Editing a minibinder against a sensor histidine kinase

The target is a sensor histidine kinase from Actinomycetes, or possibly one domain of it. The site lies along its helices, where hydrophobic side chains mix with polar and charged ones. The binder has 92 residues and meets this surface with two helices and the loop between them.

Target sequence: MAAESERARQRAEATELRTALLSSVGHDLHTPLTSIKAAIDSMRSPRLQLSSADTSELMATIAESSGRLIGLVDNLLDPSRLAAGVVTAQLRPVRYEEGVAGAFSSISERHLVCAELDDRVPLVVADPGLLGRVVANLIDNALRHGCAAAEQLADEGLALAAVRRVAIRASGYADRVELRVVDHGPGLHKTVLETAFIPFQRLGDRQTSTGTGLGLSVAKGFVEAMNGTITAEATPGGGLTVVVSLPAYDPAKECSA

Starting binder: SKLKKEKKKLKKKIKKIMDEKKETVDIVFELFEEFQDNIDNDDFDFFIDLRKLLRKALINILYQVKKIQKLREKIKDIDDEEDEEKKKKKRR

Modelled complex:
């Protein structure tokens, strides 16, 4: 009762904060948009006698205002910041298997996913609902990569099934739990870290919008709300491995925090 | 002349690009209004898609500016070439 009431209050506050942030973005965007339109209208007018210097200044204004707008859009509509601003994590000690199980309820090709369970991995400090959404997003991304690779290798028989498979591994390391989602698809360009968590959909991610199909930038927001980190690295032998690092449960520290 | 014909072609290209740029700016205004009208929407996919469209339109505006600047440089080169031809004719 008290925990549920507090959670509802925290979600309402996060929603209000997001709305205030988005409204502030709207106000800040009007000036550069108006400057661009005015400059274009001036340059398109057949009656204005613009010098070469005047035209250069108007072009610079358009470029400068467009750059400001891109920066505002990138900073204020960043999917990871929006996810963090909307979601309040309810952190507790969680078996990582709870997140994996939660993710499977939304995955259509579960038979391609192999969860390598190990009861030696410590409990993780996480929100089980958010963790499930993170794992679901990572699995969806990995399955799409595997399908693309399998279509290229269609004439190789049973090797195709192995290429489509996605592995989930967990390990404890120092005071962290690392979850790895491993695919064997085509991989990504050498700028994987920067591209993977910004609009990473440039590579085969042009599906109709679905909540679970968004991928890595939304997952990053949820991971950061749980005080974690998310990275991507090449899978040995080909493919992409996404690594989520979350705090391991420490009974001595939790009681004092 | 040959140079005047080329210069007219370049000026026509600039006008076409400016018309396309105005259409792109109108789209940016429409996308921005849609963002404001849906500010209470809880669907993250909606805002992510809207961000992609806005960013793409703004990058296209920057590309069009760069393209126009290159065409204006070509027109300046033609003006310089015409001046050099006039200087050669006066020396005869």
């Amino acid at each position: 009762m008290a925990a549920e009431s507090e959670r509802a209050r925290q979600r309402a506050e996060a929603t209000e904060l997001r709305t205030a942030l988005l409204s502030s973005v709207g106000h800040d965007l009007h000036t550069p948009l108006t400057s661009i339109k005015a400059a274009i209208d001036s340059m398109r007018s057949p009656r204005l006698q613009l010098s070469s210097a005047d035209t250069s200044e108007l072009m610079a204004t358009i470029a400068e205002s467009s750059g400001r707008l891109i920066g505002l859009v990138d900073n204020l509509l960043d999917p990871s910041r929006l996810a963090a601003g909307v979601v309040t994590a309810q952190l507790r000690p969680v078996r990582y298997e709870e997140g994996v199980a939660g993710a499977f309820s939304s995955i259509s090709e579960r038979h391609l996913v192999c969860a390598e369970l190990d009861d030696r991995v410590p409990l993780v400090v996480a929100d089980p609902g958010l963790l499930g959404r993170v794992v679901a997003n990572l699995i969806d991304n990995a399955l799409r990569h595997g399908c693309a690779a399998a279509e290229q290798l269609a004439d190789e028989g049973l090797a195709l099934a192995a290429v489509r498979r996605v592995a989930i591994r967990a390990s404890g390391y120092a005071d962290r739990v690392e979850l790895r989602v491993v695919d064997h698809g085509p991989g990504l360009h050498k700028t994987v870290l920067e591209t993977a968590f910004i609009p990473f959909q440039r590579l085969g991610d042009r599906q109709t919008s679905t909540g679970t199909g968004l991928g890595l930038s939304v997952a990053k927001g949820f991971v950061e709300a749980m005080n974690g980190t998310i990275t991507a690295e090449a899978t040995p032998g080909g493919g992409l491995t996404v690594v989520v690092s979350l705090p391991a449960y420490d009974p001595a520290k939790e009681c004092s925090a | 002349s040959k140079l005047k014909k080329e210069k007219k072609k370049l000026k026509k290209k600039i006008k076409k690009i400016m018309d396309e740029k105005k259409e792109t700016v109108d789209i940016v205004f429409e996308l921005f209004e849609e963002f404001q009208d849906n500010i209470d929407n809880d669907d993250f996919d909606f805002f992510i898609d809207l961000r992609k469209l806005l960013r793409k339109a703004l990058i296209n505006i920057l590309y069009q500016v760069k393209k126009i600047q290159k065409l204006r440089e070509k027109i300046k080169d033609i003006d310089d070439e015409e001046d050099e031809e006039k200087k050669k004719k006066k020396r005869r």

All structures and binding effects here are computed predictions, not measurements. Each mutant is made from, and compared with, the best design so far, called the incumbent.

Problem: What does D42→H do in the binder's loop?

Solution: Predicted binding is essentially unchanged, and the incumbent stays. D42 forms a salt bridge with target R18, while histidine finds no lasting partner. That exposed charge pair seems to contribute little.

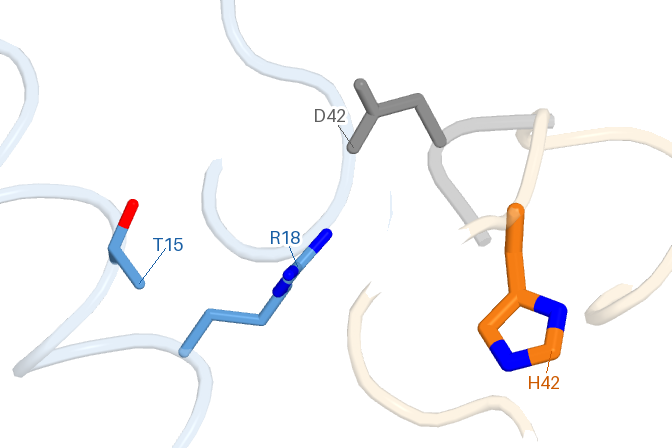
D42→H near target T15 and R18, with the old side chain in gray, the new one in orange and target residues in blue. Only one of the repeated predictions is pictured each time, with dashes for its possible hydrogen bonds; the text follows the consensus of the predictions, so the two can differ.

Problem: How does F35→M, in the binder's first helix, compare?

Solution: It is predicted to be about neutral and is not kept. The phenylalanine rests against target L22 and L77, whereas methionine only grazes L22, and binder I39 loses touch with target S23. The contacts do not explain why this thinner packing costs so little.

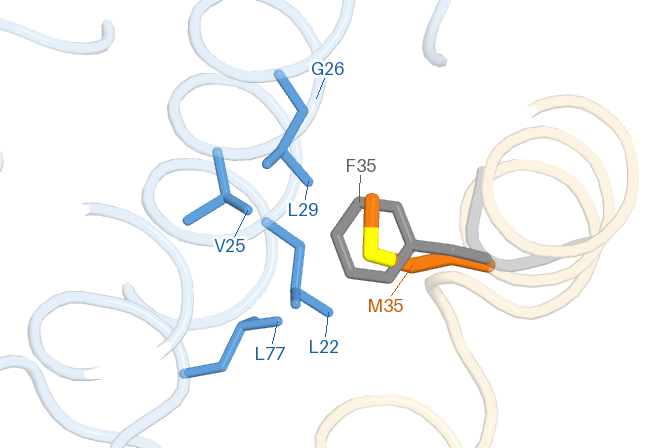
F35→M with target L22, V25, G26, L29 and L77.

Problem: What happens with D49→W in the binder's second helix?

Solution: The edit is predicted to impair binding and is dropped. D49 has no stable contact with the target, and the tryptophan mutant cannot be placed reliably. No lost contact accounts for the result.

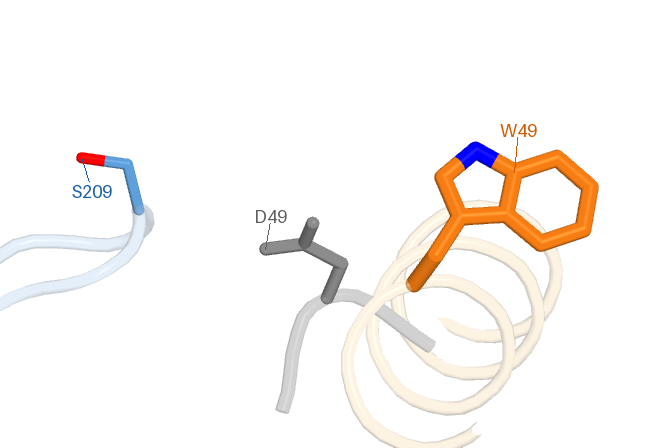
D49→W with target S209.

Problem: What about F44→Y + L62→F + Q69→D + R72→Y, all along the second helix?

Solution: Together they are predicted to destabilize the complex, so the incumbent holds. Beforehand, binder F44 touches target L82 and A83, L62 lies against A63, S66 and I70, and Q69 brushes M59. Binder R72 hydrogen-bonds to target S52 and S56, a pattern tyrosine would struggle to copy. The mutant's position is uncertain, however, and no single edit can be blamed.

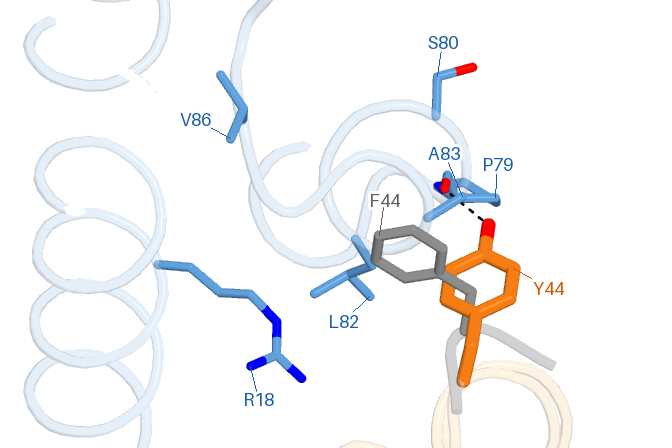
F44→Y with target R18, P79, S80, L82, A83 and V86.

Problem: How does the same helix respond to D45→H + D49→E + L62→E + R72→L?

Solution: This set is predicted to impair binding and is discarded. Binder D45 and D49 have no regular target partners. The other edits put a charge where leucine met target A63 and I70, and remove the hydrogen-bonding group at binder position 72. Either could hurt, but there is no trustworthy model of the complex to check.

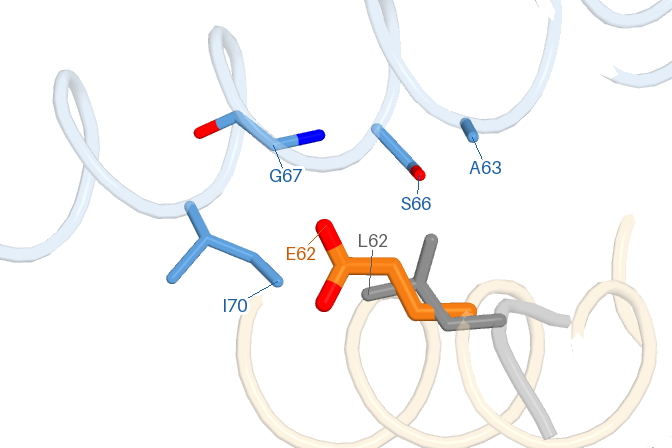
L62→E with target A63, S66, G67 and I70.

Problem: What does F44→M do at the start of the second helix?

Solution: It is predicted to stabilize the complex, and this mutant becomes the incumbent. Phenylalanine touches target L82 and A83, while methionine reaches P79 and L82. A flexible hydrophobic chain may fit this patch better than a rigid ring. The gain comes even though binder D42 loses its salt bridge to target R18.

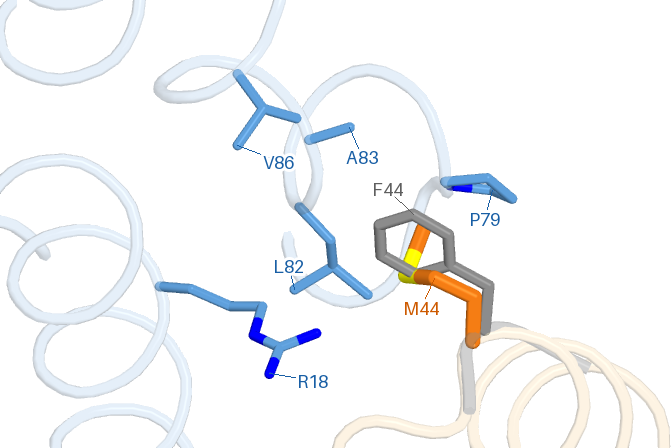
F44→M with target R18, P79, L82, A83 and V86.

Problem: What is the effect of R72→Q, far along the second helix?

Solution: Glutamine is predicted to impair binding, so arginine stays. R72 lies against target T55 and hydrogen-bonds to S56 and to both the side chain and backbone of S52. Q72 keeps only a faint contact with T55, probably because it lacks arginine's reach. Binder D42 regains its bridge to target R18, without making up the loss.

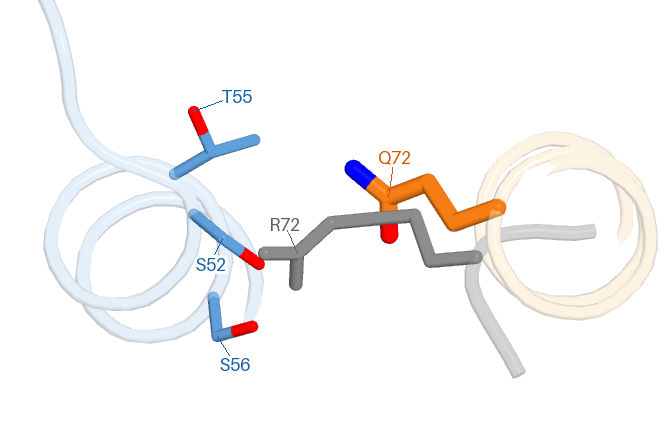
R72→Q with target S52, T55 and S56.

Problem: And R72→N at the same position?

Solution: This edit is also predicted to destabilize the complex and is set aside. Asparagine, shorter still, just skims target T55 and makes none of the serine hydrogen bonds. Polarity alone appears insufficient here without arginine's length and spread of donor groups.

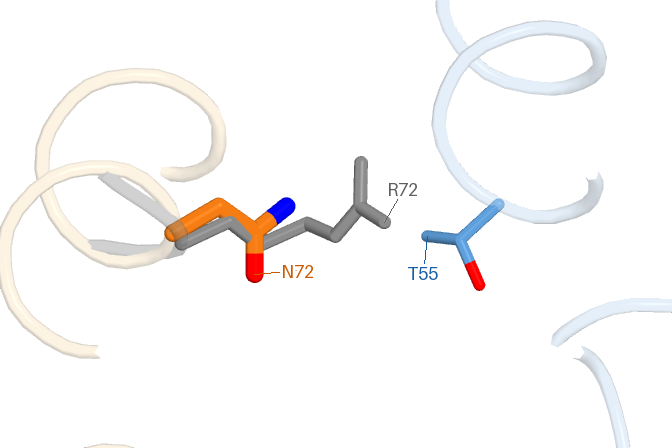
R72→N with target T55, the old binder overlaid on the new pose.

Problem: What comes of M18→F + F35→Y + L62→W + I68→V, spread over both helices?

Solution: The combination is predicted to impair binding, leaving the incumbent in place. Binder F18 adds target I40 to its contacts with M43 and R44, and V68 still meets target M59. But Y35 keeps L22 while losing target V25 and G26, and W62 gives up target I70, which binder I59 picks up. Binder K21 and V25 also lose target I40. The larger side chains may disturb the fit, though none is tested alone.

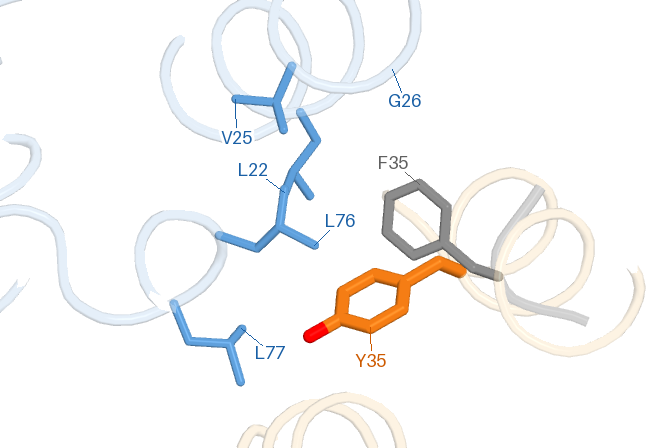
F35→Y with target L22, V25, G26, L76 and L77.

Problem: What does V28→L do in the middle of the first helix?

Solution: Leucine is predicted to improve binding and is carried forward. Both side chains contact target L33, and the longer one may fill the space beside it more snugly. Elsewhere, binder L58 gains target S66, while binder K22 and V25 lose target I40 and I36, respectively. These shifts alone do not explain the gain.

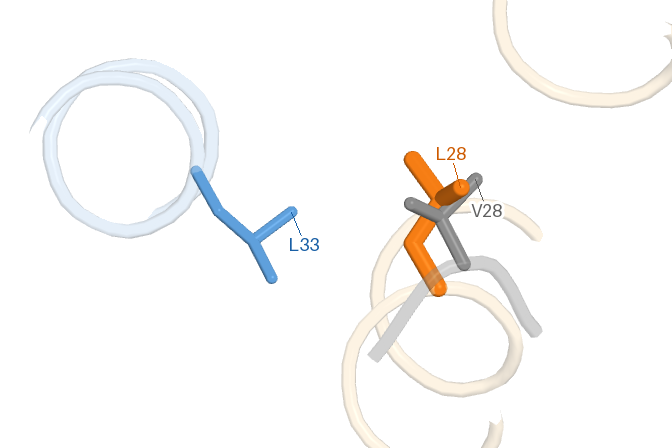
V28→L with target L33.

Problem: How does D19→N + M44→L fare, with an edit in each helix?

Solution: The pair is predicted to destabilize the complex and is not adopted. At binder position 19, a salt bridge to target R44 becomes a hydrogen bond. Binder M44, which touches target R18 and L82 in this incumbent, gives way to a leucine that meets S80 instead. Binder D40 gains a hydrogen bond to target T19, but R72 loses its bond to target S56, and R51 and V65 shed packing contacts. Either edit could be responsible.

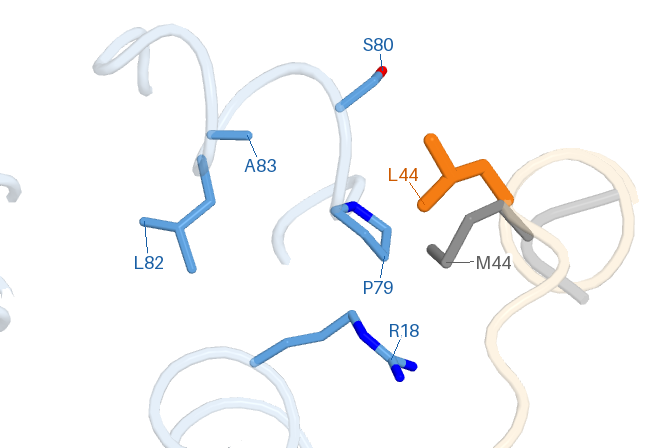
M44→L with target R18, P79, S80, L82 and A83.

Problem: What follows from L54→K + R55→E, neighbors in the second helix?

Solution: They are predicted to impair binding severely, and both are dropped. Binder L54 sits against target V73, and R55 forms a salt bridge with target D74. The mutant yields no dependable bound structure, but chemistry suggests two difficulties: lysine brings charge to a hydrophobic contact, and glutamate would face an acid that repels it.

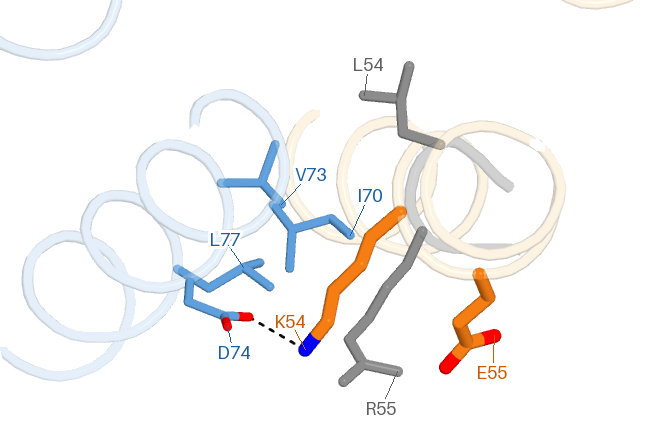
L54→K + R55→E with target I70, V73, D74 and L77.

Problem: What about K21→M + Q36→M in the first helix, joined by I39→L + K76→D in the loop and second helix?

Solution: The set is predicted to stabilize the complex and becomes the incumbent. Binder K21 only brushed target I40, whereas M21 settles against I40 and I62. M36 reaches target G26, where glutamine had no firm contact. L39 keeps target L22 and S23 and adds a backbone hydrogen bond to T19. Position 76 stays clear of the target. Broader hydrophobic coverage is a plausible cause, but the credit belongs to the group.

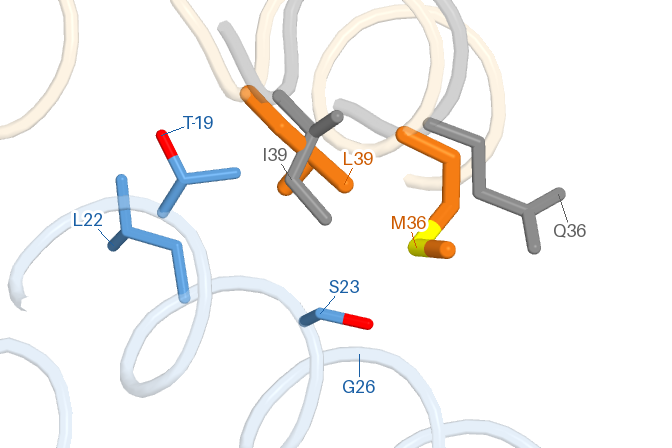
I39→L + Q36→M with target T19, L22, S23 and G26.

Problem: What does M18→I + R51→F do, with one edit in each helix?

Solution: This mutant is predicted to improve binding and takes over as incumbent. Binder I18 keeps target M43 and R44 but lets go of I40. F51 gives up arginine's salt bridge to target D74, retains V73 and L77, and adds L22 and L76. Nearby, binder F35 shifts from target V25 and L77 to L29. A ring seems well suited to this leucine-rich patch, although the edits are not tested separately.

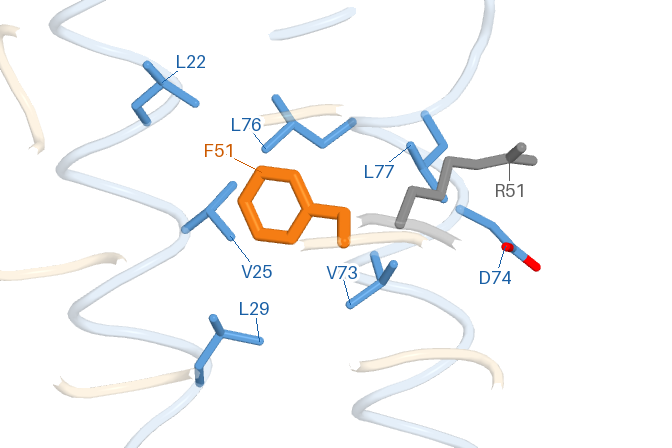
R51→F with target L22, V25, L29, V73, D74, L76 and L77.

Problem: How does K22→R + V25→Y + M44→D + R55→G, across both helices, compare?

Solution: No clear change in binding is predicted, so the incumbent remains. Binder R22 adds a salt bridge to target D41 but, like lysine, sits near the positive K37 and R44. Y25 trades target I40 for L33 and I36 and hydrogen-bonds to the L33 backbone, while binder F29 loses L33 and K37. D44 exchanges hydrophobic packing for a bridge to target R18, which binder D42 loses. G55 abandons target D74. Gains and losses may cancel.

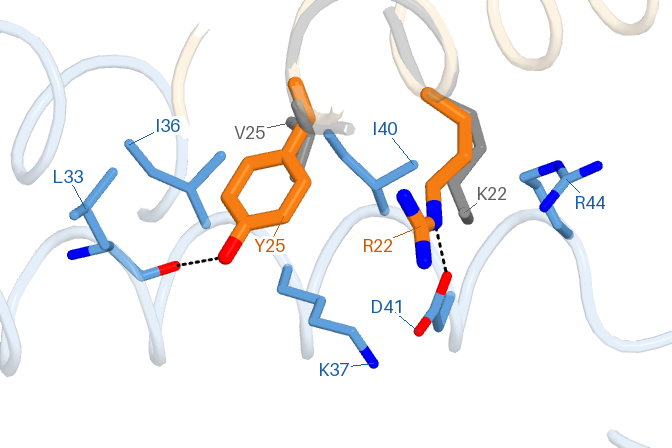
K22→R + V25→Y with target L33, I36, K37, I40, D41 and R44.

Problem: What does D19→N do by itself in the first helix?

Solution: It leaves predicted stability about level and is not kept. The salt bridge to target R44 again becomes a hydrogen bond, which seems to suffice, and binder I48 gains target L77. This points to M44→L as the likelier liability in the earlier pair, though the incumbent has since changed.

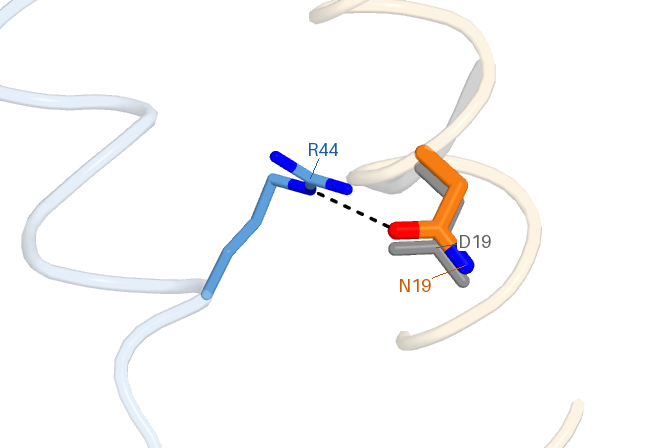
D19→N with target R44.

Problem: What is the effect of L62→Q in the second helix?

Solution: The prediction shows little difference, and leucine is retained. L62 contacts target A63 and S66, whereas glutamine hydrogen-bonds to S66 and leans on I70. Binder M44 loses target L82, and F51 loses V73. With a serine to pair with, this position apparently accepts a neutral polar group.

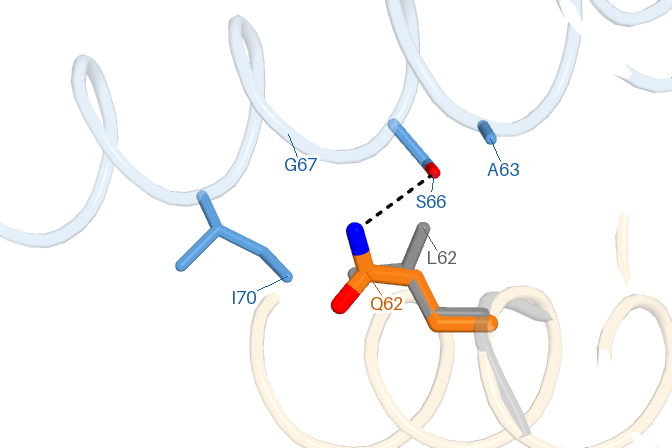
L62→Q with target A63, S66, G67 and I70.

The best design overall carries M18→I + K21→M + V28→L + Q36→M + I39→L + F44→M + R51→F + K76→D. It is predicted to bind far better than the starting binder, and its interface is modelled with confidence.

Final binder: SKLKKEKKKLKKKIKKIIDEMKETVDILFELFEEFMDNLDNDDMDFFIDLFKLLRKALINILYQVKKIQKLREKIDDIDDEEDEEKKKKKRR

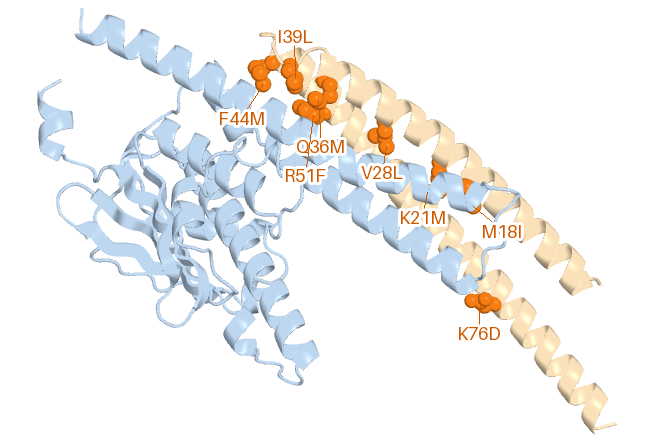
The whole final complex, with the target in pale blue, the binder in pale orange and side chains that differ from the start as orange spheres.

The predictions favor a long hydrophobic face with polar contacts along its edges. In the binder's first helix, M21 covers target I40 and I62, while L28, F29 and F32 gather around target L33. Binder F35, L39, F47 and F51 surround target L22, and L54, L58 and V65 continue the stripe over target V73, I70 and M59. The clearest single gains are leucine at binder position 28 and methionine at 44; the other retained edits succeed only as groups.

Among polar contacts, the predictions most clearly favor arginine at binder position 72, reaching target S52 and S56. The salt bridges from binder D19 and D42 look negotiable, and position 62 takes leucine or glutamine. They argue against shorter amides at 72, tryptophan at 49, and especially the pairing of lysine at 54 with glutamate at 55, opposite target V73 and D74.